Scientist: The target is a copper chaperone from Desulfurella: MRVYVSGMSCQHCKIAVEKAFLAIEGVESVNVNLEDAYADVILKSKVEDKKFSDALVDTAYEVVKIEK

The starting binder is an antibody Fv, numbered sequentially along each chain: VH: QVQLVQSGAEVKKPGASVKVSCKASGYTSTFSSVNWMRQAPGQGLEWMGWIFPSDGETKYADKFQGRVTFTLDTSISTAYMELSRLRSDDTAVYYCARFDLDYEVIGYWGQGTLVTVSS VL: DVVMTQSPLSLPVTLGQPASISCRSSQSLVHSNGDIALHWYLQKPGQSPQLLIYKASNRASGVPDRFSGSGSGTDFTLKISRVEAEDVGVYYCMQDLTTRPTFGQGTKLEIK

The predicted pose of the binder on its target:
């Protein structure tokens, strides 16, 4: 699945979003692309879309859309 | 105790290519970016680009776009920088540096690799 | 690219006296998360650069408290309250607000 994220302008932004999404139960791997502003997420079990928005609460980052 | 050990000094002729290695030890986090800088004799630091070991995403400074390539061999924790079509003003010390995850900034530097380009 | 301008480029200082180095950026370095994306490095003679101050004002581990950083927006200052012989070298400011980090020209600190 591909999760589009706004607010990622810097090298540490990639790291922060990858860590936040990896901490979600059911996420196997996360790879952020800074140039195109998305995270590619591989799941090992079903994860509600809301979990991704919830992981970024109180951050400068925001989920814009999710493509499955 | 992160350590970055770079390959040895090189002497090249104009038009050649050079490949500098940067081996990491002490930890192997895939989230730490590798940045490359250079410093011409008596001059300041110049950023060349970065690569993320996690997925191989790269960014090159405009000045080096088309002449520089960053690669990885994750099996030996080593990053490489290759600069092609060398000219005399490419004479510099080349540094690899890694992102410090605690400070969220470039925090670990290799010892530098002198590349001399002369006819 | 964000242009970083340091002054002075050469800074002769008497041992035990204060020193001050200015860094100016072509745009604000305040990240949307509130962090200031301005950092200071010291390159001692014959050595690789080392992180001195991160996010404008935070000392890296092992950095003496005679070093302090300040500033926000586009104007930044590194201060050394009492210069010691080991402080000799070239000081660089660097921004990483964007995916394209840039350095200032460097300030060479010497004992006169």
């Amino acid at each position: 699945m591909r999760v589009y994220v706004s607010g990622m302008s810097c090298q540490h932004c990639k790291i922060a979003v990858e860590k936040a999404f990896l901490a979600i139960e059911g996420v196997e791997s996360v790879n952020v692309n800074l140039e195109d502003a998305y995270a590619d997420v591989i799941l090992k079990s079903k994860v509600e879309d809301k979990k991704f928005s919830d992981a970024l609460v109180d951050t400068a980052y925001e989920v814009v859309k999710i493509e499955k | 105790q992160v350590q970055l050990v770079q390959s040895g000094a090189e002497v090249k002729k104009p038009g050649a290519s050079v490949k500098v290695s940067c081996k990491a030890s002490g930890y192997t986090s895939t989230f730490s970016s590798v940045n490359w800088m250079r410093q011409a004799p008596g001059q300041g630091l110049e950023w060349m680009g970065w690569i993320f070991p996690s997925d191989g995403e790269t960014k090159y400074a405009d000045k080096f776009q088309g002449r520089v390539t960053f690669t990885l061999d994750t099996s030996i924790s080593t990053a490489y920088m290759e600069l092609s079509r060398l000219r005399s003003d490419d004479t510099a010390v080349y540094y690899c540096a890694r992102f410090d995850l605690d400070y969220e900034v470039i925090g670990y530097w290799g010892q530098g690799t002198l590349v001399t380009v002369s006819s | 690219d964000v242009v970083m301008t340091q002054s002075p480029l050469s800074l002769p200082v008497t041992l035990g006296q204060p020193a001050s180095i200015s860094c100016r950026s072509s745009q604000s370095l305040v990240h949307s998360n509130g962090d200031i994306a301005l950092h200071w490095y010291l390159q001692k003679p014959g050595q690789s650069p080392q992180l001195l101050i991160y996010k404008a004002s935070n000392r890296a581990s092992g950095v003496p408290d005679r070093f302090s950083g300040s500033g926000s927006g586009t104007d930044f200052t590194l201060k050394i309250s009492r210069v010691e012989a080991e402080d000799v070298g070239v000081y660089y400011c660097m921004q990483d607000l964007t995916t394209r980090p840039t350095f200032g020209q460097g300030t060479k600190l010497e004992i006169k």

Colleague: The structures and binding effects discussed here all come from prediction, not measurement.

Scientist: In the first round, does VH Ser33 to Thr with VH Glu57 to Arg weaken or strengthen the association?

Colleague: It weakens it greatly in the prediction, so the starting design remains the parent, the one to beat. VH Ser33 hydrogen-bonds to target Gln11, while VH Glu57 forms a salt bridge with target Lys14 and hydrogen-bonds to the backbone of Leu34 and Glu35. The variant has no reliable pose. Arginine plausibly repels Lys14, but either mutation could be responsible.

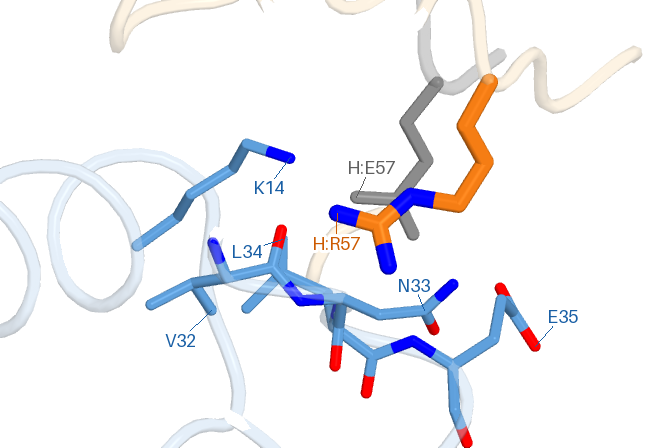
VH Glu57 to Arg, overlaid on the parent's pose, with the old side chain gray, the new one orange and target residues including Lys14, Leu34 and Glu35 blue. Throughout, dashed lines are the polar contacts of just the one model drawn; the text goes by what most predictions agree on, which may be fewer bonds.

Scientist: What consequence does VH Trp50 to Thr with VL His31 to Ser have for binding?

Colleague: Predicted binding becomes much weaker. VH Trp50 rests against target Gln11 and Leu34, whereas VL His31 only grazes target Ser9, Cys10 and Cys13. The new contacts are uncertain, but little threonine may leave a gap where the ring sits.

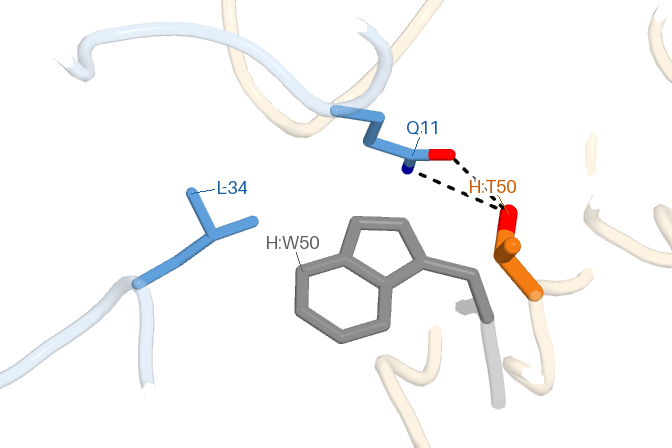
VH Trp50 to Thr beside target Gln11 and Leu34.

Scientist: What does VH Asp55 to Glu do to affinity?

Colleague: It lowers the computed affinity. This CDR-H2 aspartate pairs with target Lys14 and touches Asn31, close to the like-charged Glu18. The variant cannot be placed with confidence. Since the charge is retained, the extra length is the likely problem.

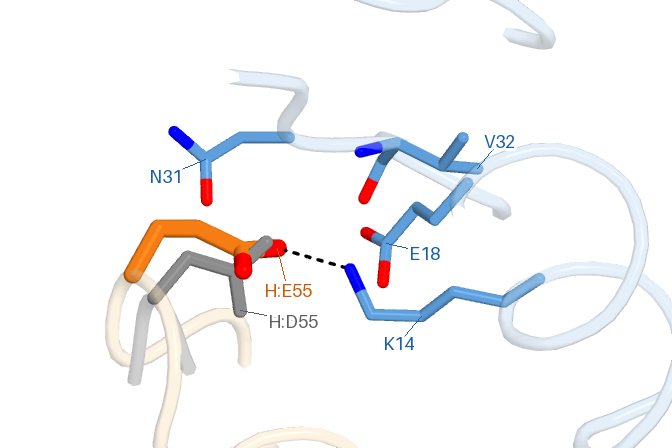
VH Asp55 to Glu near target Lys14, Glu18 and Asn31.

Scientist: Does VH Phe31 to Ile weaken or strengthen the association?

Colleague: Neither, by prediction, so the parent stays. This CDR-H1 ring lies against target Ile15, Glu18 and Leu22, while isoleucine makes no lasting contact. That packing apparently contributes little overall.

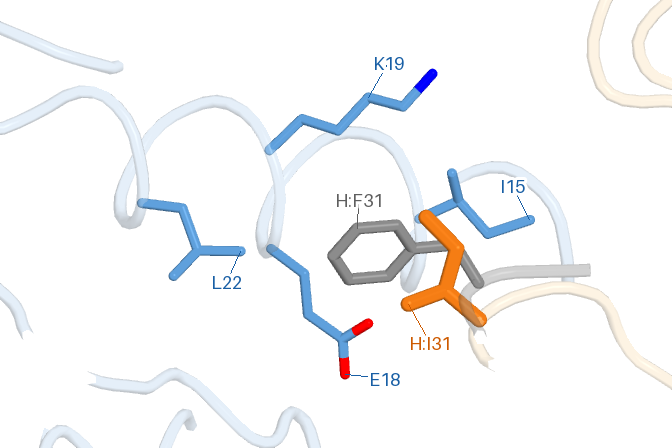
VH Phe31 to Ile with target Ile15, Glu18 and Leu22.

Scientist: How does VH Ser33 to Lys affect binding?

Colleague: Modelled binding becomes far weaker, and no dependable pose emerges. A long, charged side chain probably cannot fit where serine's small hydroxyl meets target Gln11.

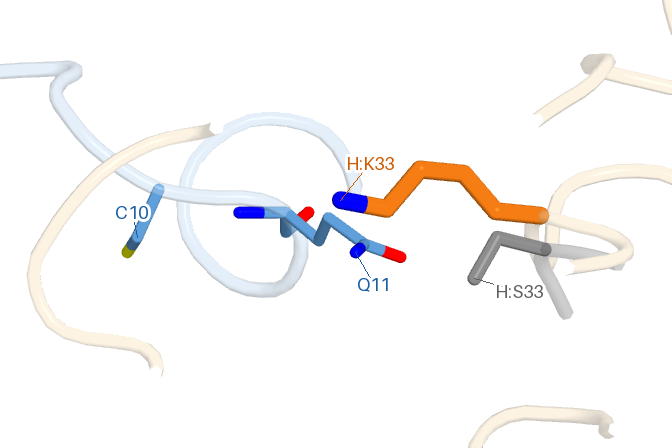
VH Ser33 to Lys, overlaid on the parent's pose, near target Cys10 and Gln11.

Scientist: What does VH Ser54 to Asn do to affinity?

Colleague: Nothing meaningful; predicted affinity holds steady, and the mutation is not kept. Serine skims target Lys14, Glu18 and Asn31, and asparagine adds a hydrogen bond to Glu18. That bond may merely replace one with water.

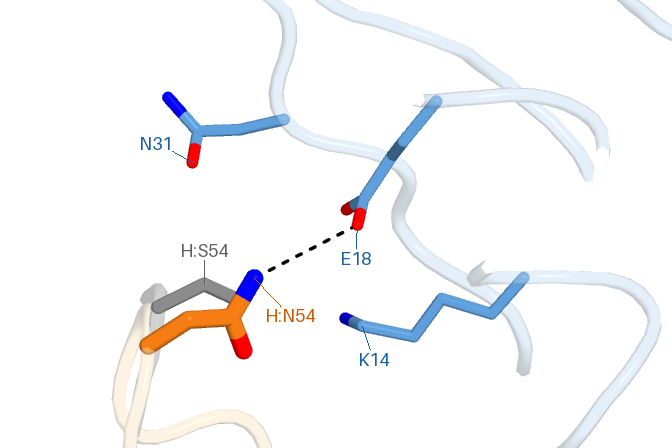
VH Ser54 to Asn near target Lys14, Glu18 and Asn31.

Scientist: Does combining VH Ser54 to Asn with VH Glu57 to Arg weaken or strengthen the association?

Colleague: It weakens the predicted association sharply, leaving the new contacts unresolved. Since Asn54 alone is tolerated, this points to Arg57, which replaces a salt-bridge partner of target Lys14 with another positive charge.

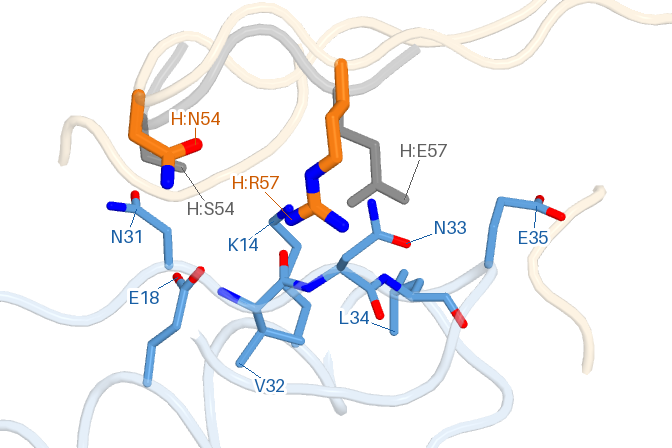
VH Ser54 to Asn and VH Glu57 to Arg, overlaid on the parent's pose, near target Lys14, Glu18, Leu34 and Glu35.

Scientist: What consequence does VH Ser54 to Phe with VH Leu101 to Tyr have?

Colleague: Computed binding becomes much weaker. VH Ser54 sits lightly by target Lys14 and Glu18, and VH Leu101, in CDR-H3, leans on target Ile15. Either new ring might crowd the target, but there is no trustworthy pose to show it.

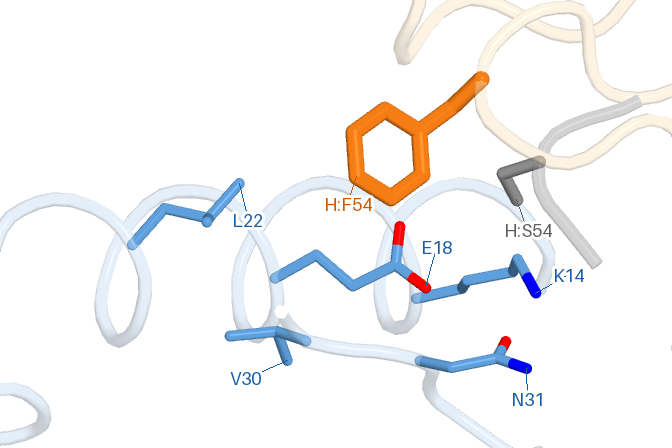
VH Ser54 to Phe near target Lys14, Glu18 and Asn31.

Scientist: What does VH Asn35 to His with VL His31 to Leu do to affinity?

Colleague: It lowers predicted affinity greatly, with no clear binding arrangement. VH Asn35 hydrogen-bonds to target Gln11, while VL His31 only brushes the target's cysteines. I suspect the loss of asparagine's compact amide, though the pair does not isolate it.

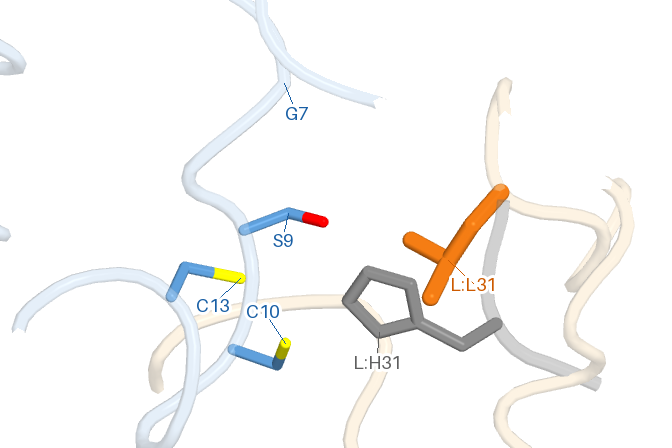
VL His31 to Leu near target Ser9, Cys10 and Cys13.

Scientist: Does VH Ser54 to Tyr weaken or strengthen the association?

Colleague: It weakens it severely in the model, and the pose is uncertain. With serine and asparagine both accepted, the space beside target Lys14, Glu18 and Asn31 seems too tight for a ring. That could also explain the round with Phe54.

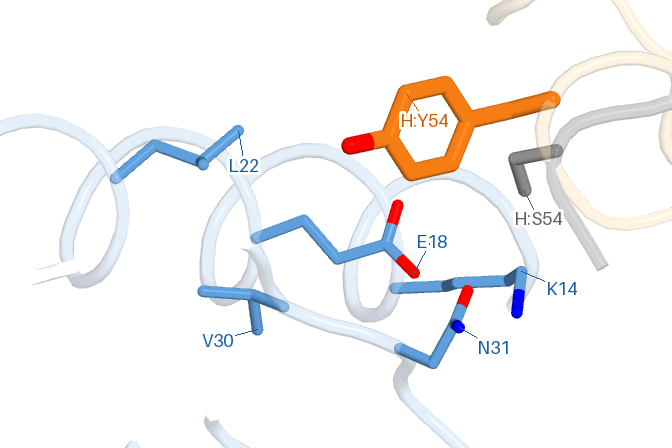
VH Ser54 to Tyr near target Lys14, Glu18 and Asn31.

Scientist: What happens to binding with VH Trp50 to Tyr and VL Ser32 to Arg?

Colleague: Predicted binding becomes stronger, making this the new parent. VH Tyr50 keeps a ring against target Gln11 but gives up Leu34, which VH Phe52 now covers. Gln11 also gains packing from VH Phe99 and a hydrogen bond from the VL Thr99 backbone. VL Arg32 grazes target Ala60, as serine does, and also Gly7. The smaller ring may let the loops settle around Gln11, but neither mutation can take sole credit.

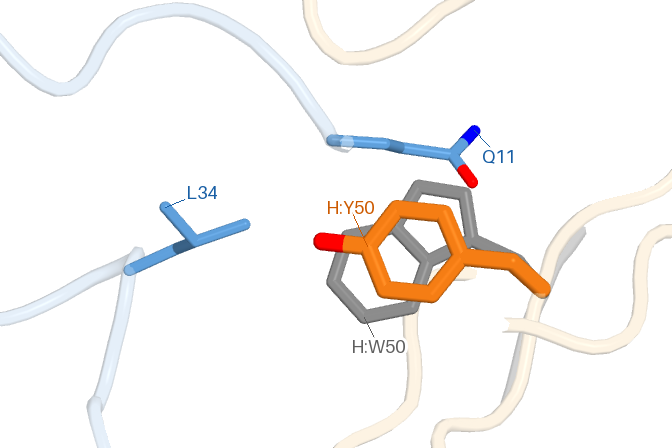
VH Trp50 to Tyr beside target Gln11 and Leu34.

Scientist: What does VH Asp102 to Glu do to affinity?

Colleague: Expected affinity holds steady, so aspartate stays. Neither acid makes a persistent target contact from this CDR-H3 position, which probably explains the indifference.

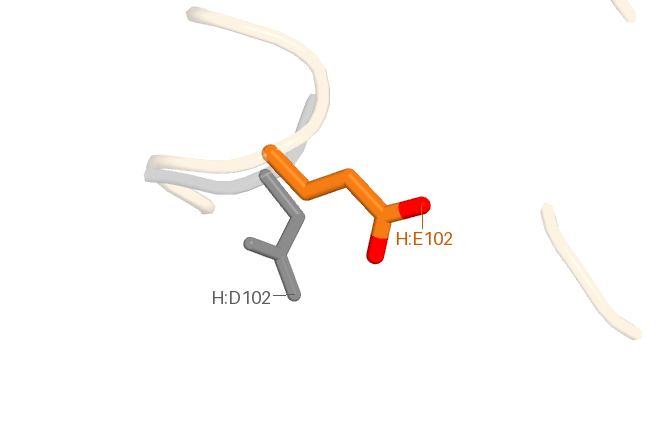
VH Asp102 to Glu, with no target residue close enough to draw.

Scientist: Does VH Glu104 to Tyr with VL His31 to Asp weaken or strengthen the association?

Colleague: Neither, in the prediction, and the parent stands. VH Glu104 touches target His12, whereas tyrosine meets Ile15. VL Asp31 loses histidine's light contacts, but VL Arg32 settles against target Gly7 and VL Asn33 hydrogen-bonds to the target's Ala60 backbone. VH Glu57 also leaves target Asn33. The gains and losses may cancel.

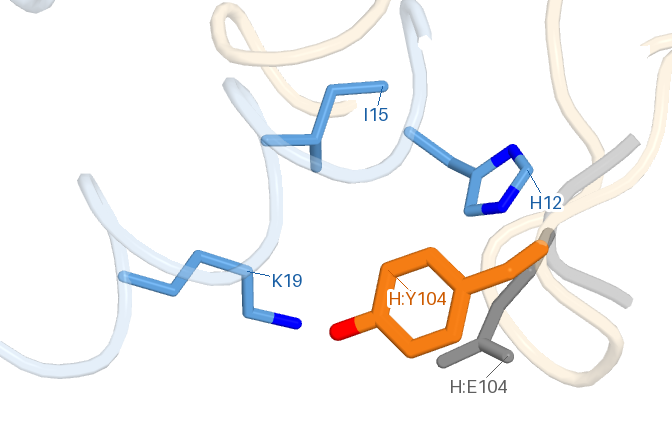
VH Glu104 to Tyr near target His12, Ile15 and Lys19.

Scientist: What consequence does VH Phe31 to Val with VH Asn35 to Arg have?

Colleague: Modelled binding becomes far weaker, without a credible pose. VH Phe31 lies against target Glu18 and Leu22, but its earlier replacement by isoleucine is harmless. The likelier cause is bulky arginine disrupting the bond from VH Asn35 to target Gln11.

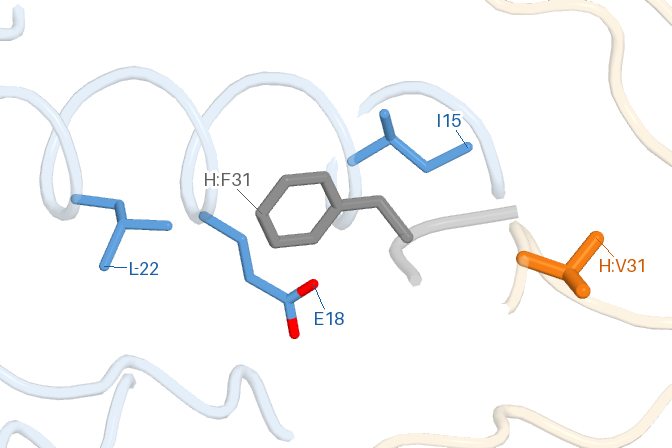
VH Phe31 to Val, overlaid on the parent's pose, near target Ile15, Glu18 and Leu22.

Scientist: What does VL His31 to Gly do to affinity?

Colleague: Nothing meaningful is predicted, and histidine stays. Its faint contacts with target Ser9, Cys10, Cys13, Ala60 and Tyr61 vanish without evident cost. That suggests the earlier losses involving serine or leucine here come from the accompanying VH mutations.

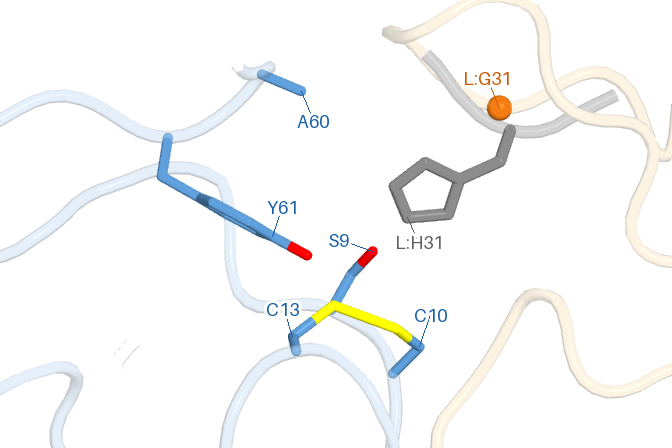
VL His31 to Gly near target Ser9, Cys10, Cys13, Ala60 and Tyr61.

Scientist: Does VH Phe31 to Glu weaken or strengthen the association?

Colleague: It strengthens the predicted association greatly, and this becomes the parent. The ring's packing against target Glu18 and Leu22 gives way to a glancing contact with Ile15. VH Asp55 gains a hydrogen bond to target Asn31, while VH Phe99 and Leu101 lose their packing against Ile15. These contacts do not explain so large a gain.

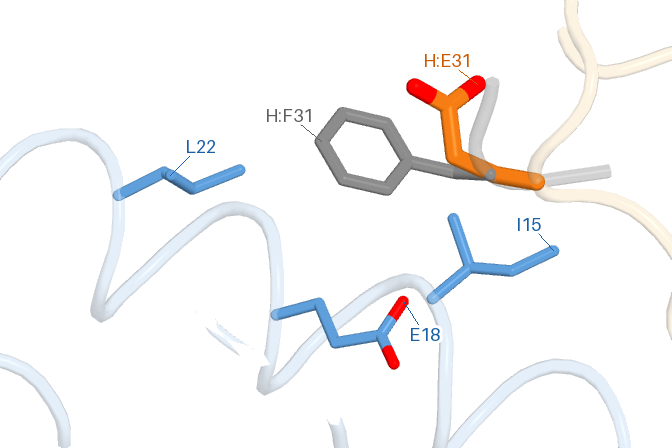
VH Phe31 to Glu with target Ile15, Glu18 and Leu22.

Scientist: How does VL Leu97 to Phe affect binding?

Colleague: Computed binding becomes stronger, and the mutation joins the parent. Both residues hydrogen-bond to target Ser9 through their backbone. The gains lie in CDR-L1: VL His31 now presses against target Cys10, and VL Arg32 forms a hydrogen bond with target Ser6 and a salt bridge with Glu62. The larger CDR-L3 side chain may help position that neighboring loop.

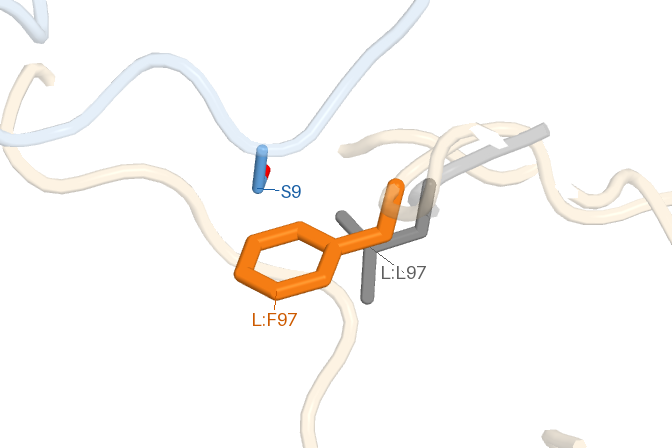
VL Leu97 to Phe beside target Ser9.

Scientist: What does VH Ser33 to Thr with VL Thr98 to Met do to affinity?

Colleague: It lowers predicted affinity, so neither is kept. VH Thr33 loses serine's hydrogen bond and merely skims target Gln11 and Ile15. VL Met98 keeps light contact with target Ser9 and Cys10 but leaves Gln11. VH Leu101 regains Ile15 and VH Glu104 hydrogen-bonds to target His12, evidently without compensating. Threonine's extra methyl may misalign the hydroxyl at VH 33, though methionine could contribute too.

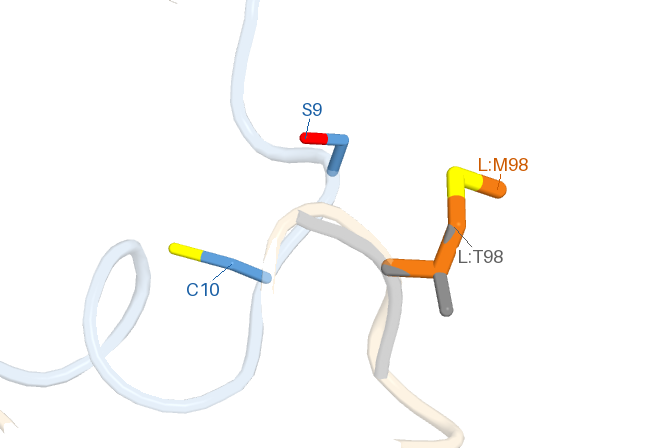
VL Thr98 to Met beside target Ser9 and Cys10.

Scientist: Which design is best overall?

Colleague: The one carrying VH Phe31 to Glu, VH Trp50 to Tyr, VL Ser32 to Arg and VL Leu97 to Phe. Its interface is confidently modelled, and it is predicted to bind far better than the start: VH: QVQLVQSGAEVKKPGASVKVSCKASGYTSTESSVNWMRQAPGQGLEWMGYIFPSDGETKYADKFQGRVTFTLDTSISTAYMELSRLRSDDTAVYYCARFDLDYEVIGYWGQGTLVTVSS VL: DVVMTQSPLSLPVTLGQPASISCRSSQSLVHRNGDIALHWYLQKPGQSPQLLIYKASNRASGVPDRFSGSGSGTDFTLKISRVEAEDVGVYYCMQDFTTRPTFGQGTKLEIK

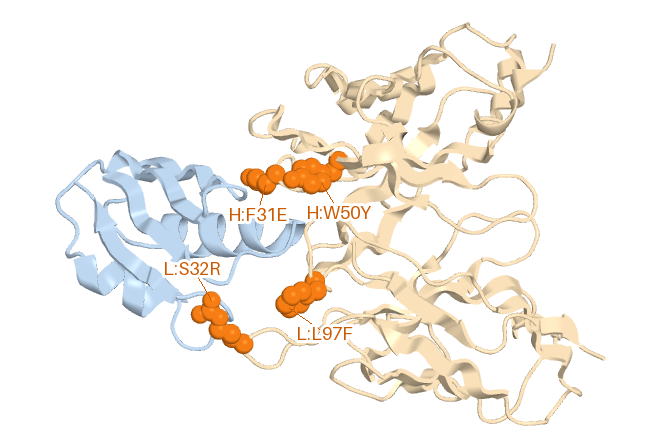
The final complex, with the target pale blue, the binder pale orange and side chains that differ from the start as orange spheres.

Scientist: What does this target want from a binder?

Colleague: The predictions favor a close fit around target Gln11, with small hydrogen-bonding side chains at VH Ser33 and Asn35 and aromatic rings at VH Tyr50, Phe52 and Phe99. They favor acids facing target Lys14, specifically the shorter Asp at VH 55 alongside Glu57. In VL, the backbones of Phe97 and Thr99 hold target Ser9, and the long, positive Arg32 reaches target Ser6 and Glu62. Phenylalanine is preferred to leucine at VL 97, and glutamate to phenylalanine at VH 31, the latter for unclear reasons.

They argue against bulk at VH 33, 35 and 54, a positive charge at VH 57 and a small residue at VH 50, although the evidence for 35, 50 and 57 comes from paired mutations. VH 102 and VL 31 look more forgiving. Overall, preserving the partners of target Gln11 and Lys14 appears to matter more for predicted binding than hydrophobic contact with Ile15 and Leu22.